# Minibinder interface review: UPF0033 domain-containing protein

The target was a UPF0033 domain-containing protein from Acetobacteraceae.

Target sequence: MRRRRRAVHHAAMSETTLDVQGLTCPLPVLKANKALRSLPPGAKLVVLATDPASVKDFQAYSRETGHALVGFSESAGLYRFTLRKREEAKDAVAEPPG

Starting binder sequence: SVRREARRHMRRFRSGRLSVDDALLAAEQLYDRYGKSDRGRAYVIQLTILILMVINGRPFDFADFRENLAKVHAYRRRQQ

In silico complex, binder last:
Amino acid sequence: MRRRRRAVHHAAMSETTLDVQGLTCPLPVLKANKALRSLPPGAKLVVLATDPASVKDFQAYSRETGHALVGFSESAGLYRFTLRKREEAKDAVAEPPG
Amino acid sequence: SVRREARRHMRRFRSGRLSVDDALLAAEQLYDRYGKSDRGRAYVIQLTILILMVINGRPFDFADFRENLAKVHAYRRRQQ
Repeated sequence: MRRRRRAVHHAAMSETTLDVQGLTCPLPVLKANKALRSLPPGAKLVVLATDPASVKDFQAYSRETGHALVGFSESAGLYRFTLRKREEAKDAVAEPPG
Repeated sequence: SVRREARRHMRRFRSGRLSVDDALLAAEQLYDRYGKSDRGRAYVIQLTILILMVINGRPFDFADFRENLAKVHAYRRRQQ
């Protein structure tokens, strides 16, 4: 039994929605990154945006961070991105000693 | 100062000492602390534009960076 998607326990878990309509590059990605940091791995963030630059920005953001861009739609100038929080950091950078 | 903090993060990101995640976190923290002022927002915008230019695969170019920043400042002035 696949309880994570079909069982109704935790079915009331809401998707987190971030409304960044009217904001321009670079703010939609900045705010989306903040929202994703507070979500557990596997959780989804729905981002509502109107700046057309967001399409390329979220594609690049997904590639570089590993948060999966699992949904995209556009209608009448409203962009909806669905990002799934990654399980681990995609781009590990060695941190220098401080 | 917000200027000094932002410049430090830009330098560390350009040199590869900050990941994209950590650079965006630094920008978020600056926005939380300084984003209510025009000066603070300007430096947060500068840092975040640098990050986005890099992750979109554009080679870093000081002239292109300055031009994009000027466009963002002009756009925000029109929305006042």

All structures and binding effects described here were predicted by computation, and none was measured in a laboratory.

## The binder's central helices

The first variant, A27->L in binder helix 2, was predicted to bind far worse than the starting design, which remained the baseline. Alanine had only grazed target L30, and with leucine the binder could not be placed reliably. The position may lack room for a larger side chain.

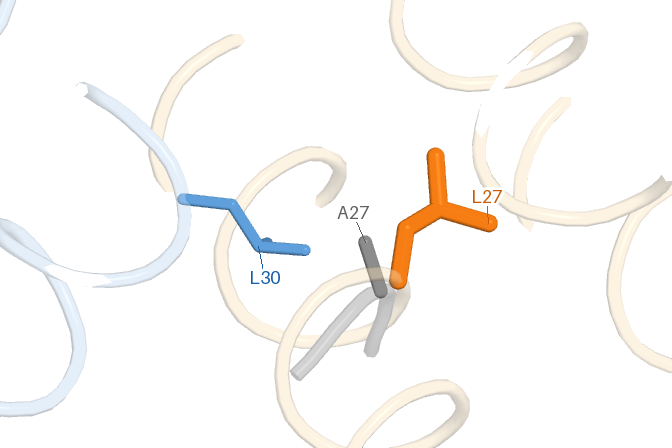
A27->L beside target L30, overlaid on the earlier pose, with the old side chain gray, the new one orange and target residues blue. These views use one predicted model apiece and draw its polar contacts as dashes; the text goes by what most predictions agree on, which may be fewer bonds.

N56->Q, in helix 3, was predicted to stabilize the complex and entered the baseline. Asparagine had scarcely reached target K56, D57 and A60, whereas glutamine rested against K56 and A60 and hydrogen-bonded to D57. Its extra methylene probably brought the same neutral amide within useful range.

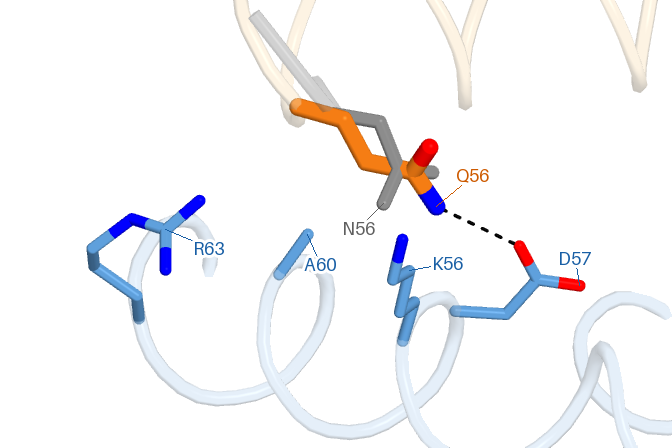
N56->Q with target K56, D57, A60 and R63.

A large predicted destabilization followed from L52->Q, one turn earlier. Leucine had nestled against target P26, V29 and D57, but glutamine kept only a faint contact with D57. Binder T48 and I49 also lost their packing against target L30 and P26, respectively. A polar amide appeared poorly suited to this largely nonpolar patch.

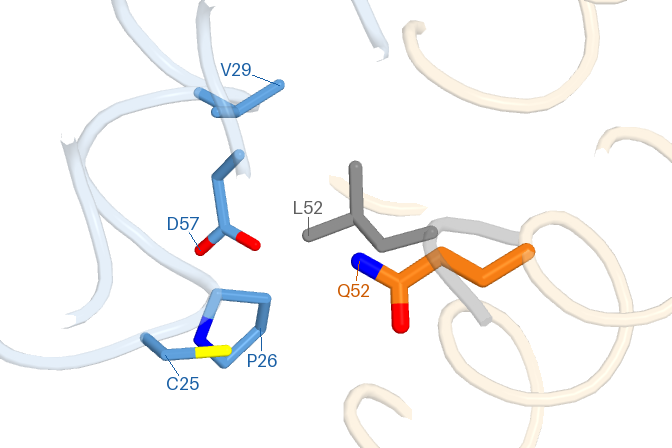
L52->Q among target C25, P26, V29 and D57.

With I45->V in helix 3, the design was predicted to bind far better, and it became the baseline. Both side chains lay against target P26. Elsewhere, binder E28 gained a salt bridge to target R37, while binder V20 lost contact with target T65. Removing a methyl group may have let the helices settle more favorably, although the local contact alone did not explain the gain.

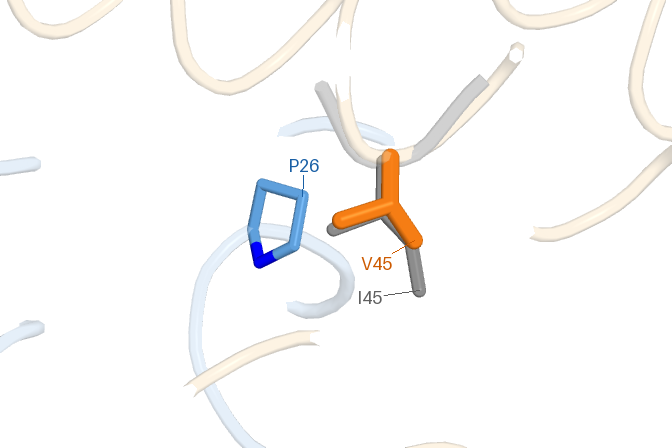
I45->V next to target P26.

## Around target Y61, E64 and D57

The helix 2 mutation V20->E was predicted to destabilize the complex severely. Valine had leaned on target E64, and the glutamate variant had no dependable binding arrangement. Repulsion between neighboring carboxylates was a plausible cause.

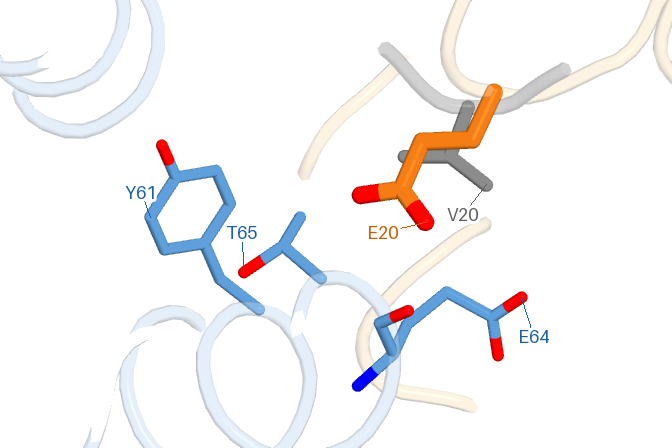
V20->E, superimposed on the earlier pose, with target Y61, E64 and T65.

L24->I, a turn further along, was predicted to bind much worse. Isoleucine retained leucine's contacts with target N33 and Y61, and binder Y31 gained packing against target L27, but the bridge from binder E28 to target R37 disappeared. Branching closer to the backbone may have disturbed how helix 2 sat on the target.

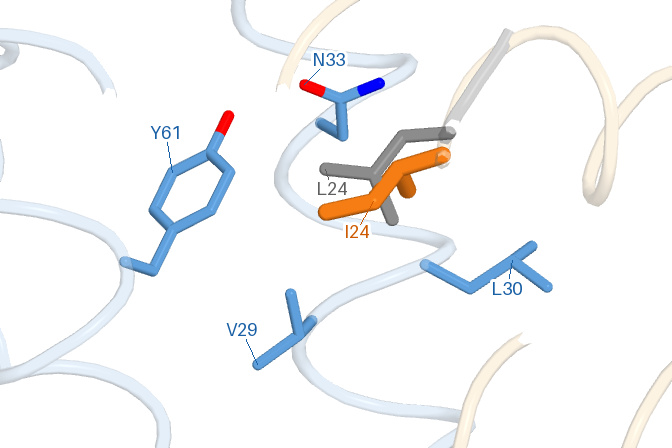
L24->I with target V29, L30, N33 and Y61.

For Q56->Y, predicted binding was far worse than the baseline's. Glutamine had supplied a hydrogen bond to target D57, while tyrosine left the binder's placement uncertain. The rigid ring was perhaps too bulky for a site that accommodated a flexible amide.

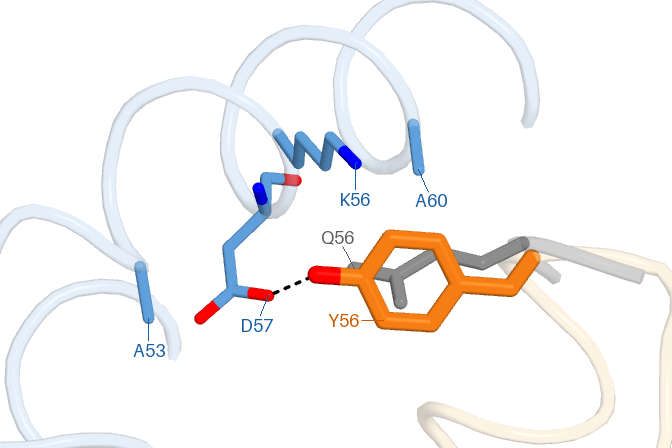
Q56->Y near target A53, K56, D57 and A60.

## The target loops at P26 and R86

Introducing a charge into helix 3 with I49->K strongly destabilized the modelled complex. Isoleucine had contacted target P26, and lysine reached both P26 and C25. That wider reach probably could not repay the cost of partly shielding a charged group from water.

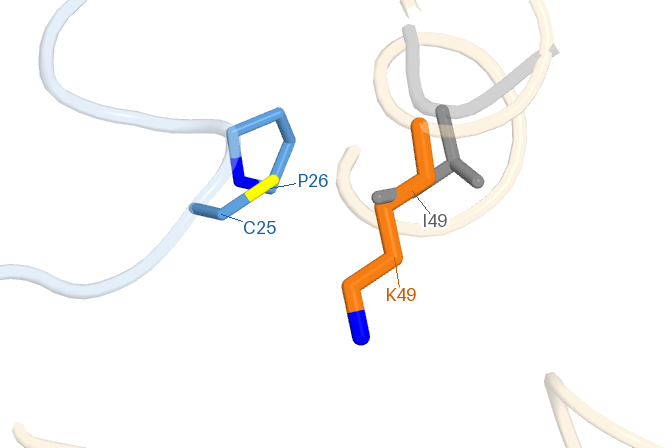
I49->K beside target C25 and P26.

The D21->Y variant was predicted to bind worse. Near the start of helix 2, aspartate had formed a salt bridge with target R86, whereas tyrosine merely brushed target N33, R37 and H67. New packing between binder Y31 and target L27 apparently did not make up for the lost charge pair.

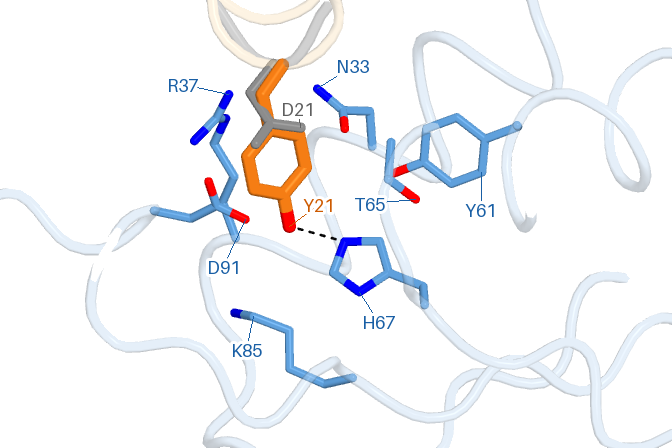
D21->Y with surrounding target residues including N33, R37 and H67.

L52->I was predicted to destabilize the complex greatly. Isoleucine met target P26, V29 and D57 just as leucine had, and binder I55 added a contact with target Y61. These contacts did not explain the loss, which suggested that leucine's shape mattered along with its hydrophobicity.

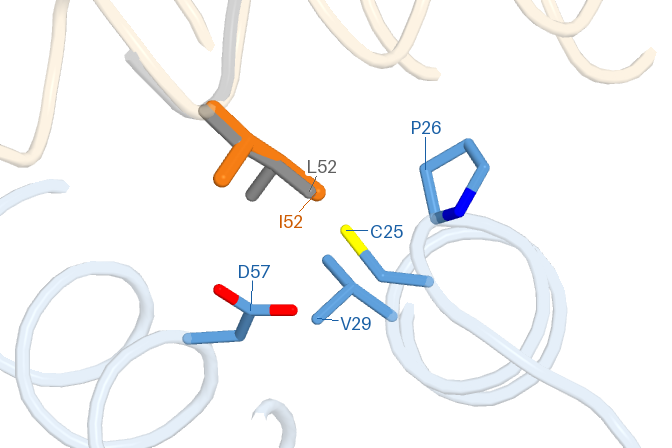
L52->I with target C25, P26, V29 and D57.

## Along binder helix 3

Much worse binding was predicted for I55->R. Isoleucine's packing against target A60 and E64 gave way to a salt bridge with E64, and the binder shifted. Its I49 and L52 lost their hold on target P26, and binder D22 replaced E28 as the partner of target R37. The new charge pairs seemed a poor exchange for the central nonpolar packing.

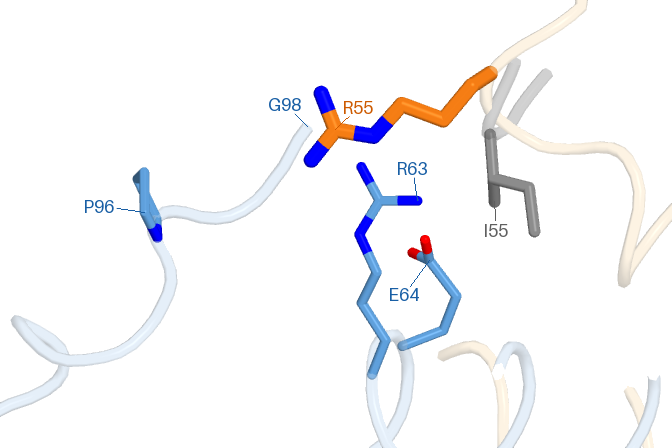
I55->R near target R63 and E64, with the old binder overlaid on the new pose.

T48->L produced a large drop in the predicted stability of the complex. Threonine had fitted against target P26 and L30, but no trustworthy pose emerged with leucine. Although these neighbors were nonpolar, the space beside them was probably too tight for the longer side chain.

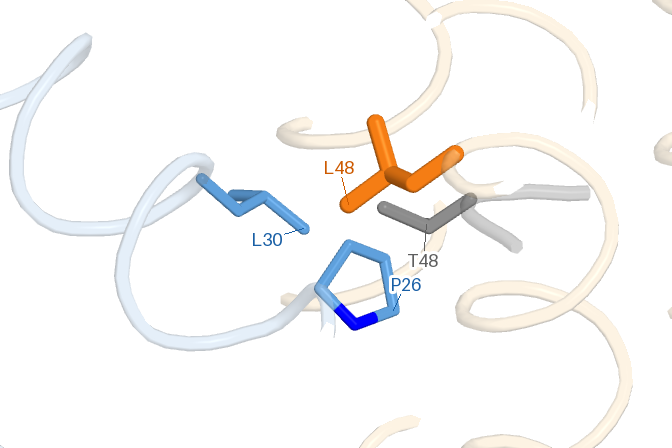
T48->L with target P26 and L30.

The variant carrying Q56->E was predicted to bind far worse. Glutamine had hydrogen-bonded to target D57. Glutamate bonded to that residue's backbone and touched both D57 and A60, but it brought a negative charge close to the aspartate. Target R37 also switched from binder E28 to D22. Since glutamine and glutamate are similar in size, repulsion was the likeliest explanation.

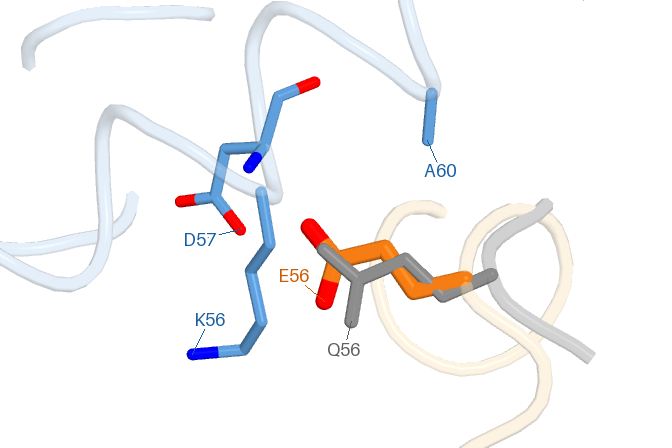
Q56->E facing target K56, D57 and A60.

V44->I was predicted to destabilize the complex markedly. Valine and isoleucine each only skimmed target L30, so the contacts offered no explanation. The added methyl group might have affected packing within the binder.

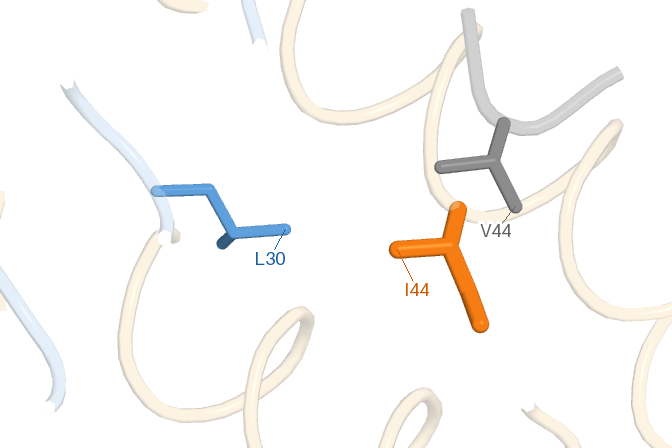
V44->I near target L30.

I49->Y was predicted to bind better and was carried into the baseline. Where isoleucine had rested on target P26, tyrosine lay against C25, and binder N68 in helix 4 gained a backbone hydrogen bond with target T24. Lysine had also reached C25, so the benefit probably depended on covering this loop with a broad, uncharged ring, perhaps helped by the new hydrogen bond.

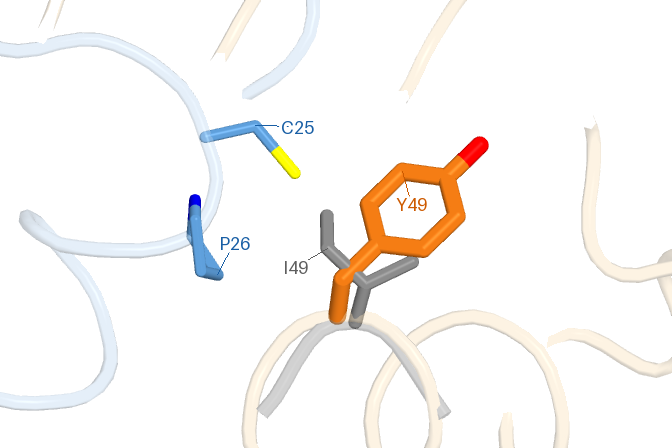
I49->Y alongside target C25 and P26.

## The target segment from G22 to K31

In helix 4, Y75->D left predicted binding about the same and was not retained. Tyrosine's packing against target G22 and L23 was replaced by a hydrogen bond to T24. Meanwhile, binder Y49 lost its contact with target C25, and binder N68 lost its bond to T24. The gain and losses may have roughly cancelled.

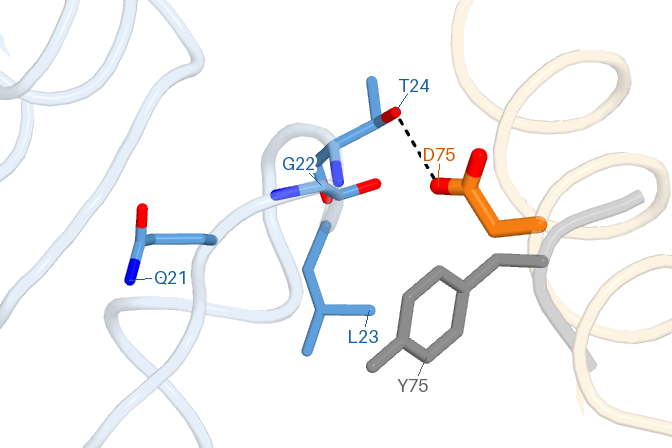
Y75->D with target Q21, G22, L23 and T24.

The helix 2 mutation Y31->E was predicted to stabilize the complex, and it joined the baseline. Tyrosine had by then made only glancing contact with target L27, L30 and K31. Glutamate formed a salt bridge with K31, apparently making better use of a position facing the target's basic residues.

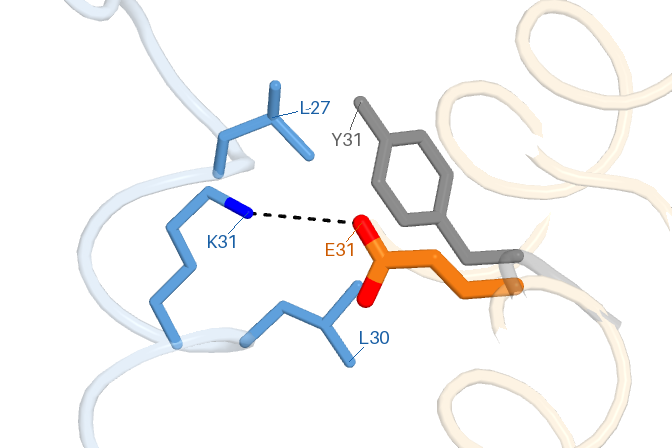
Y31->E opposite target L27, L30 and K31.

Shortening a helix 3 side chain with L52->A made predicted binding much worse. Leucine's packing against target P26, V29 and D57 shrank to a slight touch on P26. Other contacts rearranged, with binder Y49 leaving target C25 and binder I55 losing a backbone hydrogen bond with target R63. Alanine probably left a cavity in the middle of the interface.

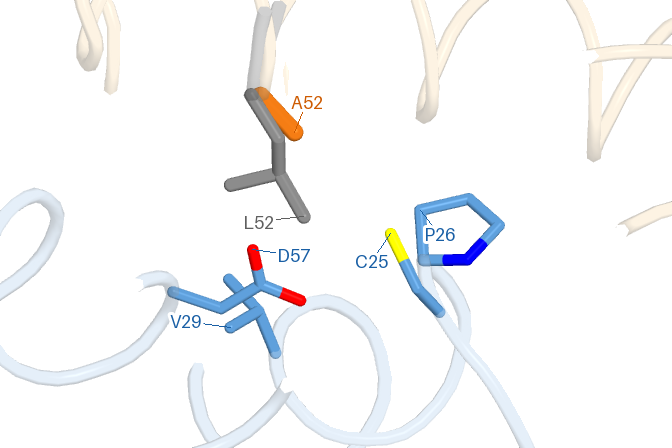
L52->A amid target C25, P26, V29 and D57.

V72->E, in helix 4, had essentially no effect on predicted stability, so the baseline kept valine. Both residues lay against target L27. Glutamate's methylenes may have preserved that contact while its charge stayed exposed to water.

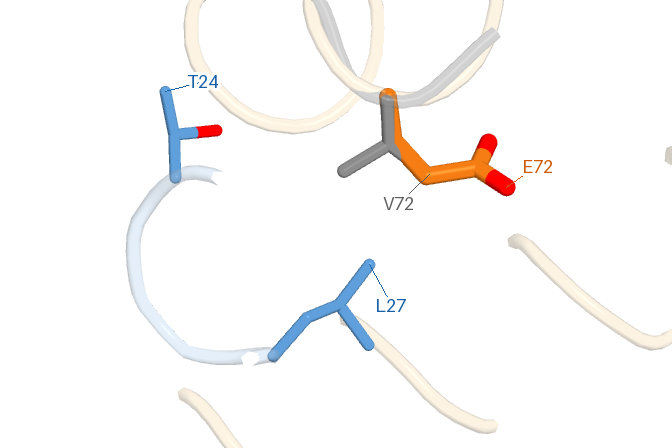
V72->E beside target T24 and L27.

## The interface as a whole

The best design combined Y31->E, I45->V, I49->Y and N56->Q, and was predicted to bind far better than the start, with a confidently modelled interface.

Final binder sequence: SVRREARRHMRRFRSGRLSVDDALLAAEQLEDRYGKSDRGRAYVVQLTYLILMVIQGRPFDFADFRENLAKVHAYRRRQQ

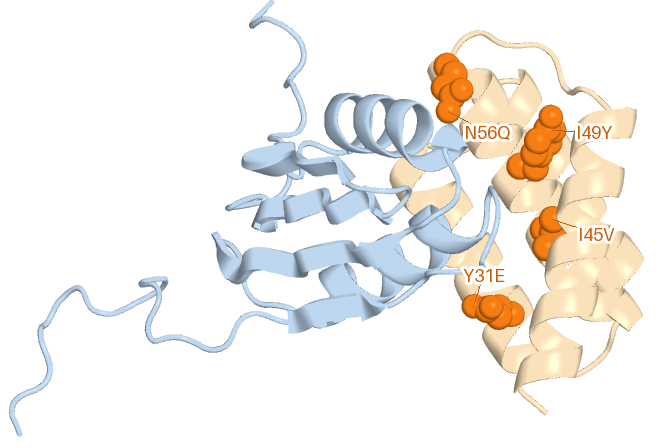
The final complex, with the target pale blue, the binder pale orange and side chains that differ from the start shown as orange spheres.

The predictions favored a closely fitted, uncharged face on binder helix 3. L52 sat at its center against target P26, V29 and D57, where glutamine, isoleucine and alanine all fared much worse. Around it, the preferred residues were compact V45 and T48, aromatic Y49 over target C25 and P26, nonpolar I55 against target A60 and E64, and Q56, a neutral amide long enough to reach target D57.

On helix 2, the predictions favored nonpolar V20 and L24 together with acidic side chains. Binder D21, E28, E31 and D32 paired with target R86, R37, K31 and K34, respectively, although E28 and D32 were never mutated. Helix 4 covered the target from G22 to L27 and tolerated an acidic residue at either position 72 or 75, without gain.

The changes to avoid, according to these predictions, were extra bulk at binder positions 27, 44 and 48, isoleucine in place of leucine at 24 or 52, and tyrosine at 21 or 56. Charge needed careful placement, with no acid at 20 or 56, which faced target carboxylates, and no long basic side chain at 49 or 55, where uncharged packing was preferred.